Client: The target is the DUF5611 domain-containing protein from Thermoplasma, with this sequence: MREYPVKKGFPTDYDSIKRKISELGFDVKSEGDLIIASIPGISRIEIKPDKRKILVNTGDYDSDADKLAVVRTYNDFIEKLTGYSAKERKKMMTKD

The starting minibinder is: MSFEESLIKLKQEIDPNSKDLIMRLLYGAAEDALKKYRRKRASGELTPEVEAELRRNMLEVLDGFSDSLEEMGFAKEVKKWRRIIEGQ

The two are predicted to dock like this:
């Protein structure tokens, strides 16, 4: 699973993350300790809270979808859950 | 090198059958860009502005996954692929 840091002030508990996904307008359900979300172009995203991070694993993307649009939707989804854009995460990685 | 050549080279660098979704999606985005480039050229609609848009979009895809790719151990590849997209 890929790790995404969660910005201070954004929730990291299971129920709050699940509620946030629903508020964004996406289908969401529970499978044990995993939150399962569906977004345009990726029908299964597995999300697990872990302290100040979320752990994310994805199923296959829709091969007929516009791949740029899928990338934008996915990155916007992660940004809204965590408070960090992909650009901000990359900047955090390049600092020592 | 031309943007068409850049996209062809980028596709050669990435395994289309990778077990990692990010790699497959990156390959697919390069494939989409190459198809659109060729379609625009064939219809006489390929302009410097269209090419710049396609290049920006391809960089956006790469940059959108750069944190994940570097975490996966592909930091050198990300730098190389960025240079390829930029026409180096």
């Amino acid at each position: 699973m890929r790790e995404y840091p969660v910005k201070k002030g954004f929730p990291t508990d299971y129920d709050s993350i699940k509620r946030k996904i629903s508020e964004l307008g996406f289908d969401v359900k529970s499978e044990g300790d995993l939150i399962i979300a569906s977004i345009p172009g990726i029908s299964r995203i597995e999300i697990k809270p872990d302290k100040r991070k979320i752990l994310v694993n994805t199923g296959d993307y829709d091969s007929d979808a516009d791949k740029l649009a899928v990338v934008r939707t996915y990155n916007d989804f992660i940004e809204k859950l965590t408070g960090y854009s992909a650009k901000e995460r990359k900047k955090m990685m390049t600092k020592d | 090198m031309s943007f068409e050549e850049s996209l062809i080279k980028l596709k050669q660098e990435i395994d289309p059958n990778s077990k990692d979704l990010i790699m497959r999606l990156l390959y697919g985005a390069a494939e989409d860009a190459l198809k659109k480039y060729r379609r625009k050229r064939a219809s006489g609609e390929l302009t410097p502005e269209v090419e710049a848009e396609l290049r920006r979009n391809m960089l956006e895809v790469l940059d959108g996954f750069s944190d994940s790719l570097e975490e996966m151990g592909f930091a050198k590849e990300v730098k190389k692929w960025r240079r390829i997209i930029e026409g180096q």

Consultant: All structures and binding effects here are computed predictions, and none has been tested experimentally.

Client: What happens with tryptophan in place of the binder's Gly28 and lysine in place of Glu71?

Consultant: This variant is predicted to bind more weakly than the starting design, which stays. Lys71 removes a like-charge pairing with target Glu3, hydrogen bonds to its backbone and touches Met93. Trp28 rests against target Lys67, but binder Asp32 loses its hydrogen bond to that residue's backbone, perhaps through crowding by the ring.

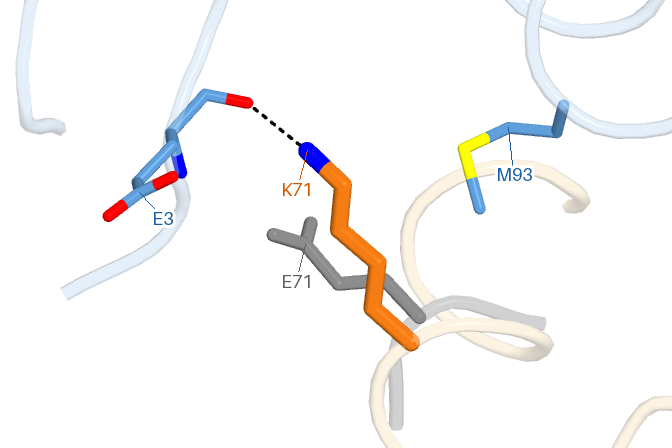
Lysine in place of Glu71 near target Glu3 and Met93, with the old side chain gray, the new one orange and target residues blue. Only one of the repeated predictions is pictured each time, with dashes for its possible hydrogen bonds; a bond that most other predictions lack is treated as absent in the text.

Client: And glutamate in place of Leu25, with lysine in place of Ser66?

Consultant: Predicted binding is far weaker, and no reliable bound arrangement emerges. Leu25, on helix 2, nestles among target Tyr61, Lys67, Val70 and Val71, where burying a charge is probably costly. Lys66 might also repel target Lys90, which the serine touches.

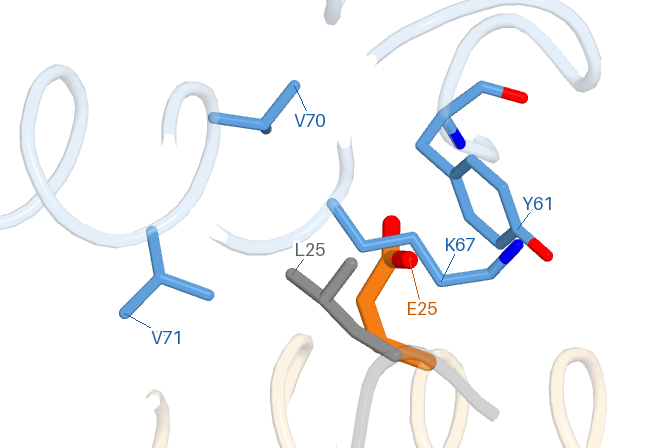
Glutamate in place of Leu25, with target Tyr61, Lys67, Val70 and Val71.

Client: What about lysine in place of Leu25, and tryptophan in place of both Glu60 and Glu70?

Consultant: That variant is predicted to bind far more weakly. Its placement is too uncertain to assign new contacts. It puts a charge in Leu25's largely nonpolar site and removes the acid that pairs Glu60 with target Arg72, and either could hurt.

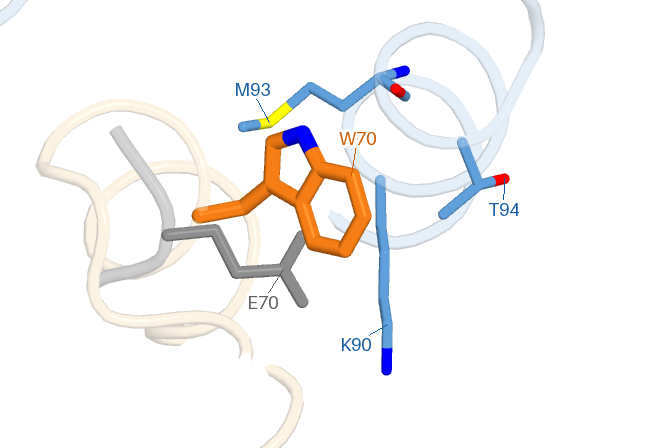
Tryptophan in place of Glu70, overlaid on the earlier design's pose beside target Lys90, Met93 and Thr94.

Client: How about arginine in place of Gln12 and phenylalanine in place of Leu21?

Consultant: This one is predicted to bind more tightly and becomes the best design so far. Like the leucine, Phe21 on helix 2 lies against target Thr58 and Tyr61, but it trades Asp60 for Ile42. The larger ring plausibly covers more nonpolar surface. Position 12 has no lasting target contact, making Phe21 the likelier contributor, though the two are not separated.

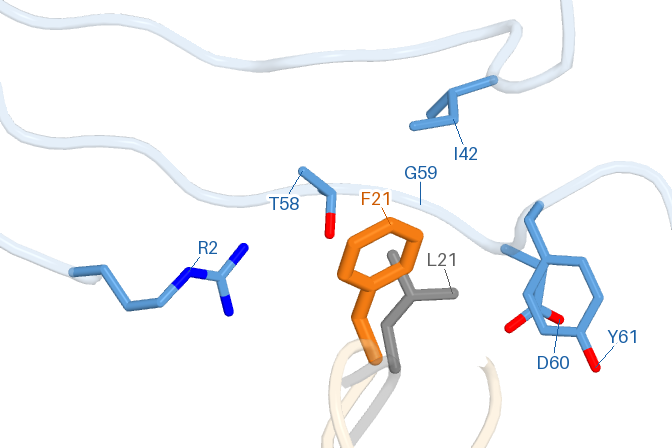
Phenylalanine in place of Leu21, with target Ile42, Thr58, Asp60 and Tyr61.

Client: From there, what about glutamine in place of Phe21 and tyrosine in place of both Gly64 and Asp67?

Consultant: Binding is predicted to be far weaker. Gln21 exchanges the ring's packing for hydrogen bonds to target Thr58 and the Gly59 backbone. On helix 3, Tyr67 gives up the salt bridge to target Arg89. Tyr64 adds packing around target Val71 and Tyr74, yet binder Phe65 loses Tyr74, suggesting that the bulk displaces existing contacts.

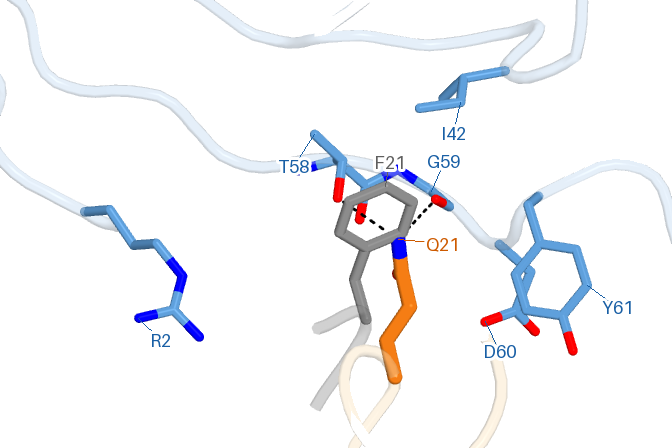
Glutamine in place of Phe21, with target Ile42, Thr58, Gly59 and Tyr61.

Client: And alanine in place of Gly28, with lysine in place of Arg41?

Consultant: The prediction is tighter binding, so both carry forward. Gly28 only grazes target Tyr61 and Lys67, whereas alanine sits against both, its methyl apparently filling a small gap. Position 41 stays off the interface. Elsewhere, binder Lys36 gains a salt bridge to target Asp66, while binder Arg24 loses a backbone hydrogen bond with Tyr61.

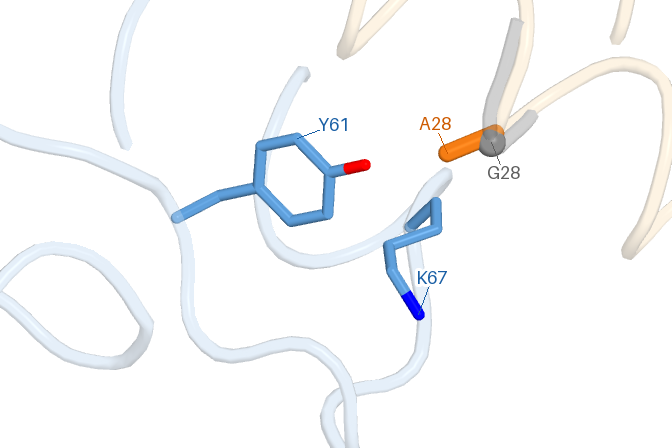
Alanine in place of Gly28, with target Tyr61 and Lys67.

Client: What do arginine in place of Lys9 and phenylalanine in place of Leu62 do?

Consultant: With them, the design is predicted to bind more weakly. Neither position steadily touches the target, but binder Asn57, Glu60 and Phe65 lose packing against target Leu68, Arg72 and Tyr74, respectively. A ring at position 62 may disturb how helix 3 sits.

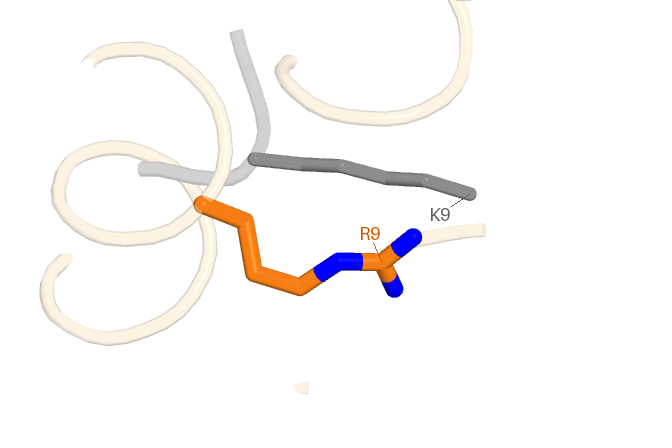
Arginine in place of Lys9, with no target residue close enough to draw.

Client: What about leucine back in place of Phe21, with tyrosine in place of Asp67?

Consultant: Weaker binding is predicted. Leu21 does not reach target Ile42 as the ring does. Tyr67 lies against target Pro5, Arg89 and Met93 but cannot form aspartate's salt bridge with Arg89. Either loss could matter.

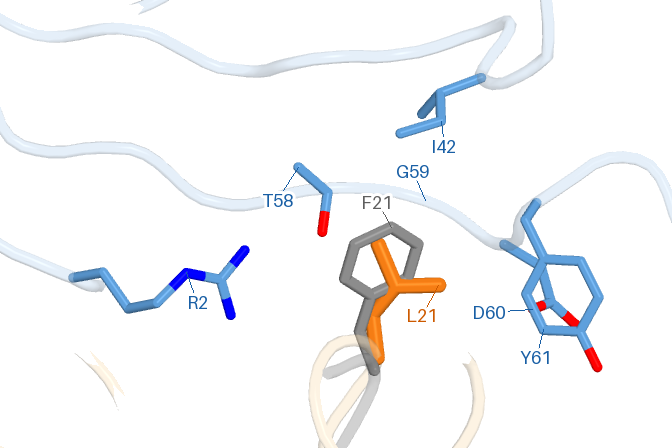
Leucine in place of Phe21, with target Ile42, Thr58, Asp60 and Tyr61.

Client: And glutamate in place of Asp15, alanine in place of Ser43 and glutamate in place of Ala52?

Consultant: Predicted binding is about the same, and they are not kept. None of these positions has a persistent target contact before or after, which fits that outcome.

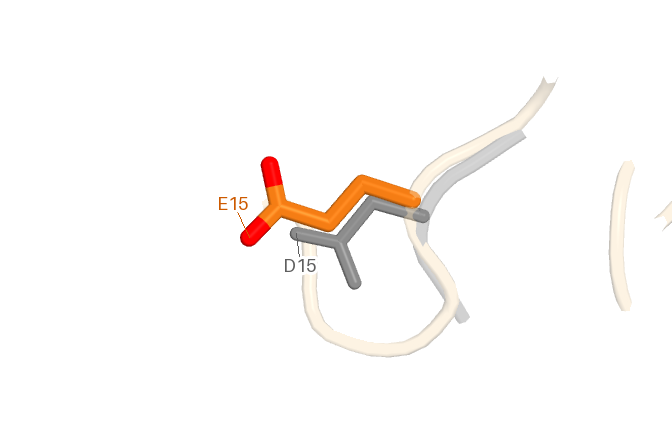
Glutamate in place of Asp15, with no target residue nearby.

Client: How does glutamine in place of Asp67 fare with tryptophan in place of Glu70?

Consultant: The variant is predicted to bind about as tightly, so the best design so far stands. The two acids' salt bridges to target Arg89 and Lys90 go, but Gln67 hydrogen bonds to Arg89 and the Glu3 backbone, and both new residues touch target Met93. Binder Asp63 now pairs with Lys90, so gains may offset losses.

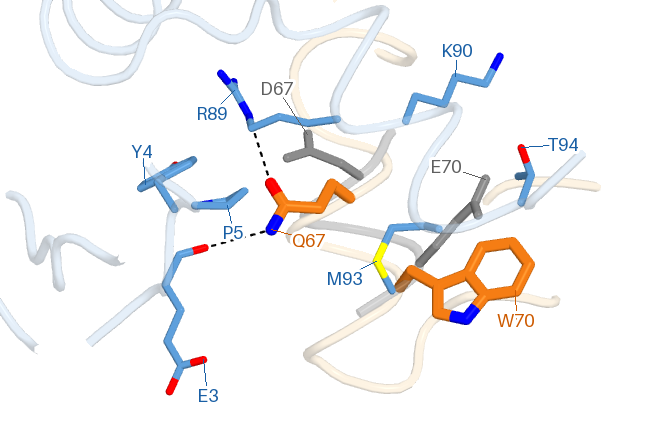
Glutamine in place of Asp67 and tryptophan in place of Glu70, with target Glu3, Arg89, Lys90 and Met93.

Client: What about glutamate in place of Lys36 and isoleucine in place of Met72?

Consultant: This variant is predicted to bind more weakly. Reversing the charge at position 36 removes the salt bridge to target Asp66, a plausible cause. Binder position 72 has no steady contact either way, though an indirect effect is possible.

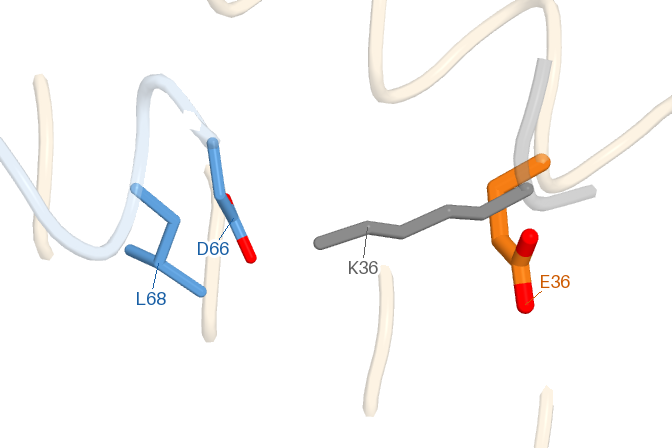
Glutamate in place of Lys36, with target Asp66 and Leu68.

Client: And tryptophan in place of Glu60, with arginine in place of Glu70?

Consultant: Predicted binding weakens sharply. Trp60 leans on target Val71 and Arg72, and Arg70 on target Met93 and Thr94, but the glutamates' salt bridges to Arg72 and Lys90 disappear. This basic surface seems to favor acidic partners. Since Glu70 can be lost without evident cost in the Gln67 variant, suspicion falls on Trp60 or the added positive charge.

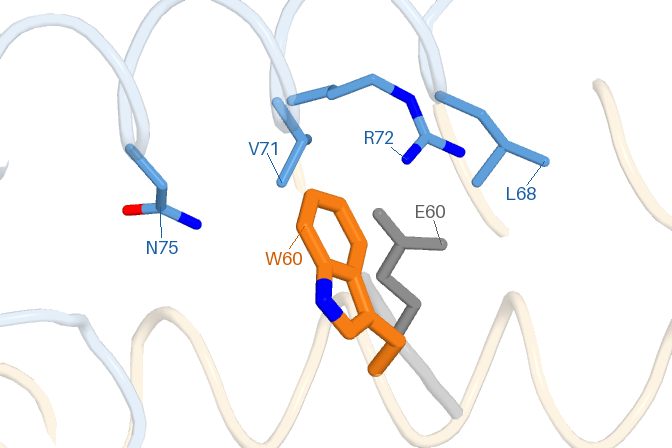
Tryptophan in place of Glu60, with target Leu68, Val71, Arg72 and Asn75.

Client: What follows from serine in place of Ala28 and glutamine in place of Ala29?

Consultant: The design is predicted to bind far more weakly. Ser28 still touches target Tyr61 and hydrogen bonds to Lys67, while Gln29 presses against that lysine, which Ala29 only brushes. The binder shifts, and its Leu25 loses target Val71. Larger polar groups may not fit this close approach.

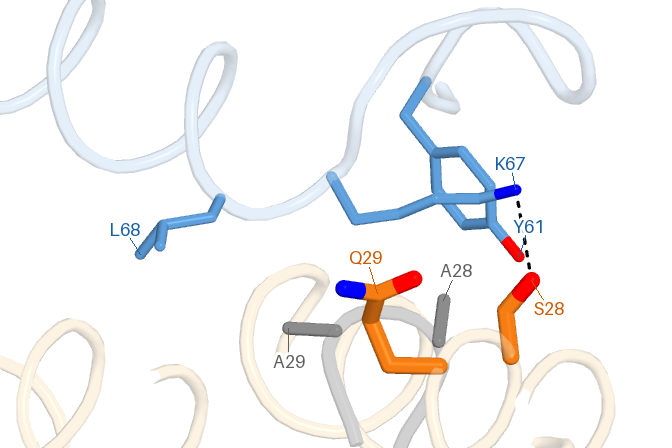
Serine in place of Ala28 and glutamine in place of Ala29, with target Tyr61, Lys67 and Leu68.

Client: How about threonine in place of Asn57 and phenylalanine in place of Trp81?

Consultant: Far weaker binding is predicted, which the direct contacts do not explain. Thr57 keeps asparagine's packing with target Leu68 and its hydrogen bond to Arg72, and position 81 is off the interface. Binder Glu60 and Glu70 lose some packing; Trp81 might support the fold, but that is conjecture.

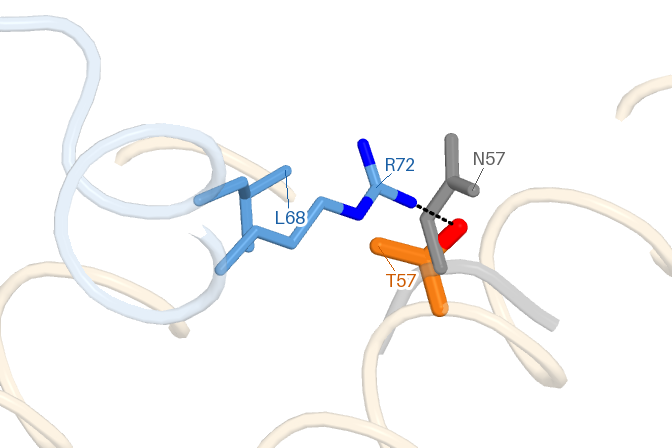
Threonine in place of Asn57, with target Leu68 and Arg72.

Client: And methionine in place of Lys11, isoleucine in place of Leu62 and leucine in place of Phe74?

Consultant: This variant is predicted to bind more tightly and is now the best design so far. None of the three steadily contacts the target, and the interface contacts offer no explanation. Better packing within the binder is possible, but no single replacement can take the credit.

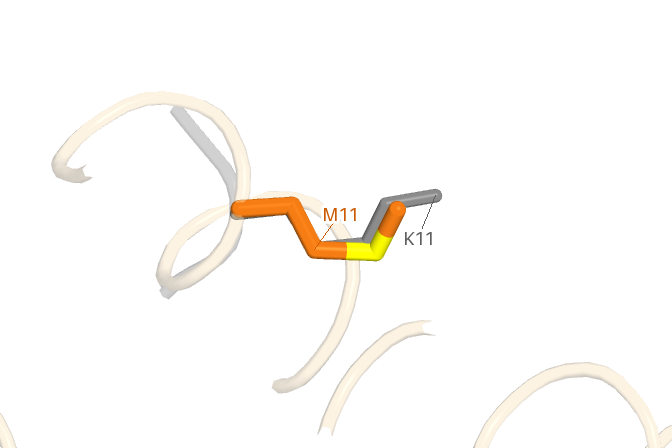
Methionine in place of Lys11, with no target residue within drawing range.

Client: What about leucine in place of Arg24 and glutamine in place of Leu25?

Consultant: The pair is predicted to weaken binding greatly. Leu24 touches target Tyr61 but forfeits the salt bridge to Asp60. Gln25 only skims the patch that leucine fills, as might be expected of a polar amide on a greasy surface. Binder Ala28 also loses its contact with Tyr61.

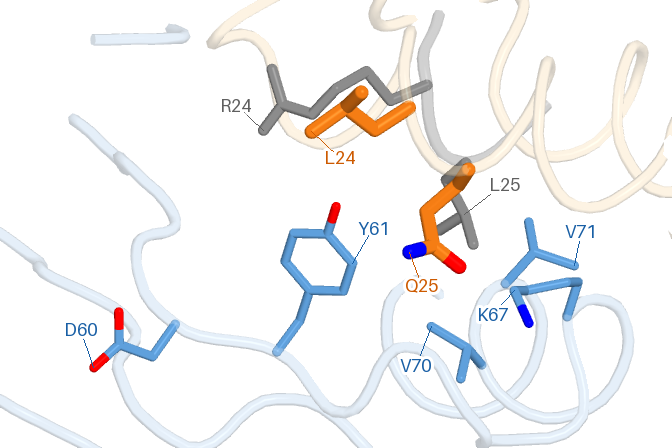
Leucine in place of Arg24 and glutamine in place of Leu25, with target Asp60, Tyr61, Lys67, Val70 and Val71.

Client: And methionine in place of Asp20, with histidine in place of Glu71?

Consultant: Predicted binding is essentially unchanged, and neither is kept. Met20 loses the loop's salt bridge to target Arg2, while His71 removes a negative charge beside target Glu3. These effects may cancel, or both may be small.

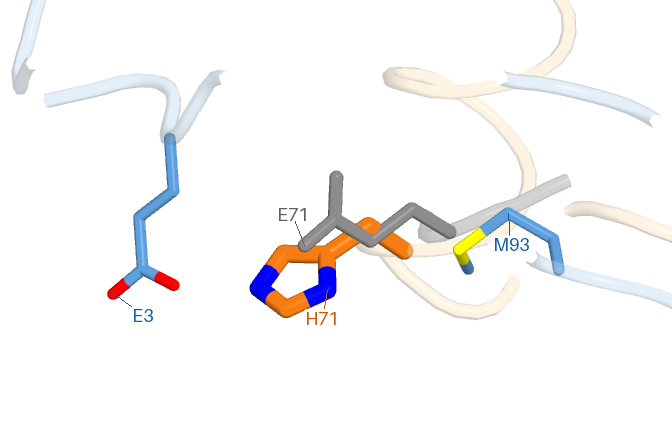
Histidine in place of Glu71, with target Glu3 and Met93.

Client: What happens with valine in place of Leu25 and leucine in place of Asp67?

Consultant: The result is predicted to bind far more weakly. The shorter Val25 keeps target Tyr61 but loses Lys67, Val70 and Val71, suggesting that reach matters as well as nonpolar character. Leu67 retains aspartate's packing and adds target Met93, but lacks the salt bridge to Arg89. Binder Lys36 also parts from target Asp66.

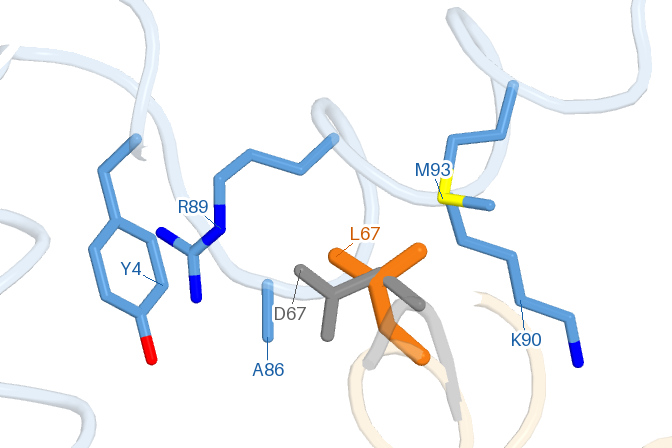
Leucine in place of Asp67, with target Ala86, Arg89, Lys90 and Met93.

Client: And phenylalanine in place of Leu69, glutamate in place of Lys76 and alanine in place of Lys79?

Consultant: Binding is predicted to stay about level, so they are not adopted. None holds a target contact before or after. Binder Glu70 exchanges its salt bridge with target Lys90 for packing against Met93 and Thr94, possibly an even trade.

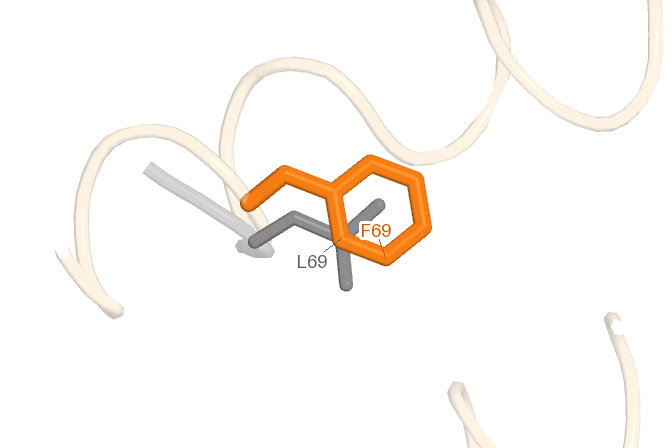
Phenylalanine in place of Leu69, with no target residue close by.

Client: Which design is best overall?

Consultant: The one carrying Met11, Arg12, Phe21, Ala28, Lys41, Ile62 and Leu74, which is predicted to bind far more tightly than the starting design: MSFEESLIKLMREIDPNSKDFIMRLLYAAAEDALKKYRRKKASGELTPEVEAELRRNMLEVIDGFSDSLEEMGLAKEVKKWRRIIEGQ

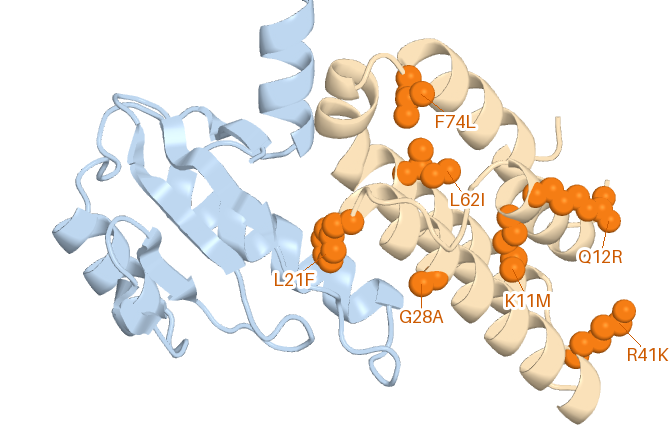
The final complex, with the target pale blue, the binder pale orange and side chains that differ from the start as orange spheres.

Client: So what does this target want from a binder?

Consultant: Replacements always come in groups here, so individual roles are inferences. On binder helix 2, the predictions favor nonpolar side chains of fitting size around target Tyr61: phenylalanine at 21 reaching Ile42, leucine at 25 reaching Val70 and Val71, and alanine at 28 against Lys67. Binder Val61 and Phe65 extend that packing from helix 3.

Around this core they favor complementary charges, with binder Arg24, Asp32, Lys36 and Glu60 facing target Asp60, Lys67, Asp66 and Arg72, respectively. Binder position 67 seems to want a polar partner for target Arg89, while 20, 70 and 71 look more tolerant.

The predictions disfavor variants with a charged, polar or shorter residue at binder position 25, larger groups at 28, 29 or 64, or tryptophan at 60. Positions away from the target, such as 62 and 81, also deserve care, since predicted binding can change even when the replaced residues gain or lose no target contact.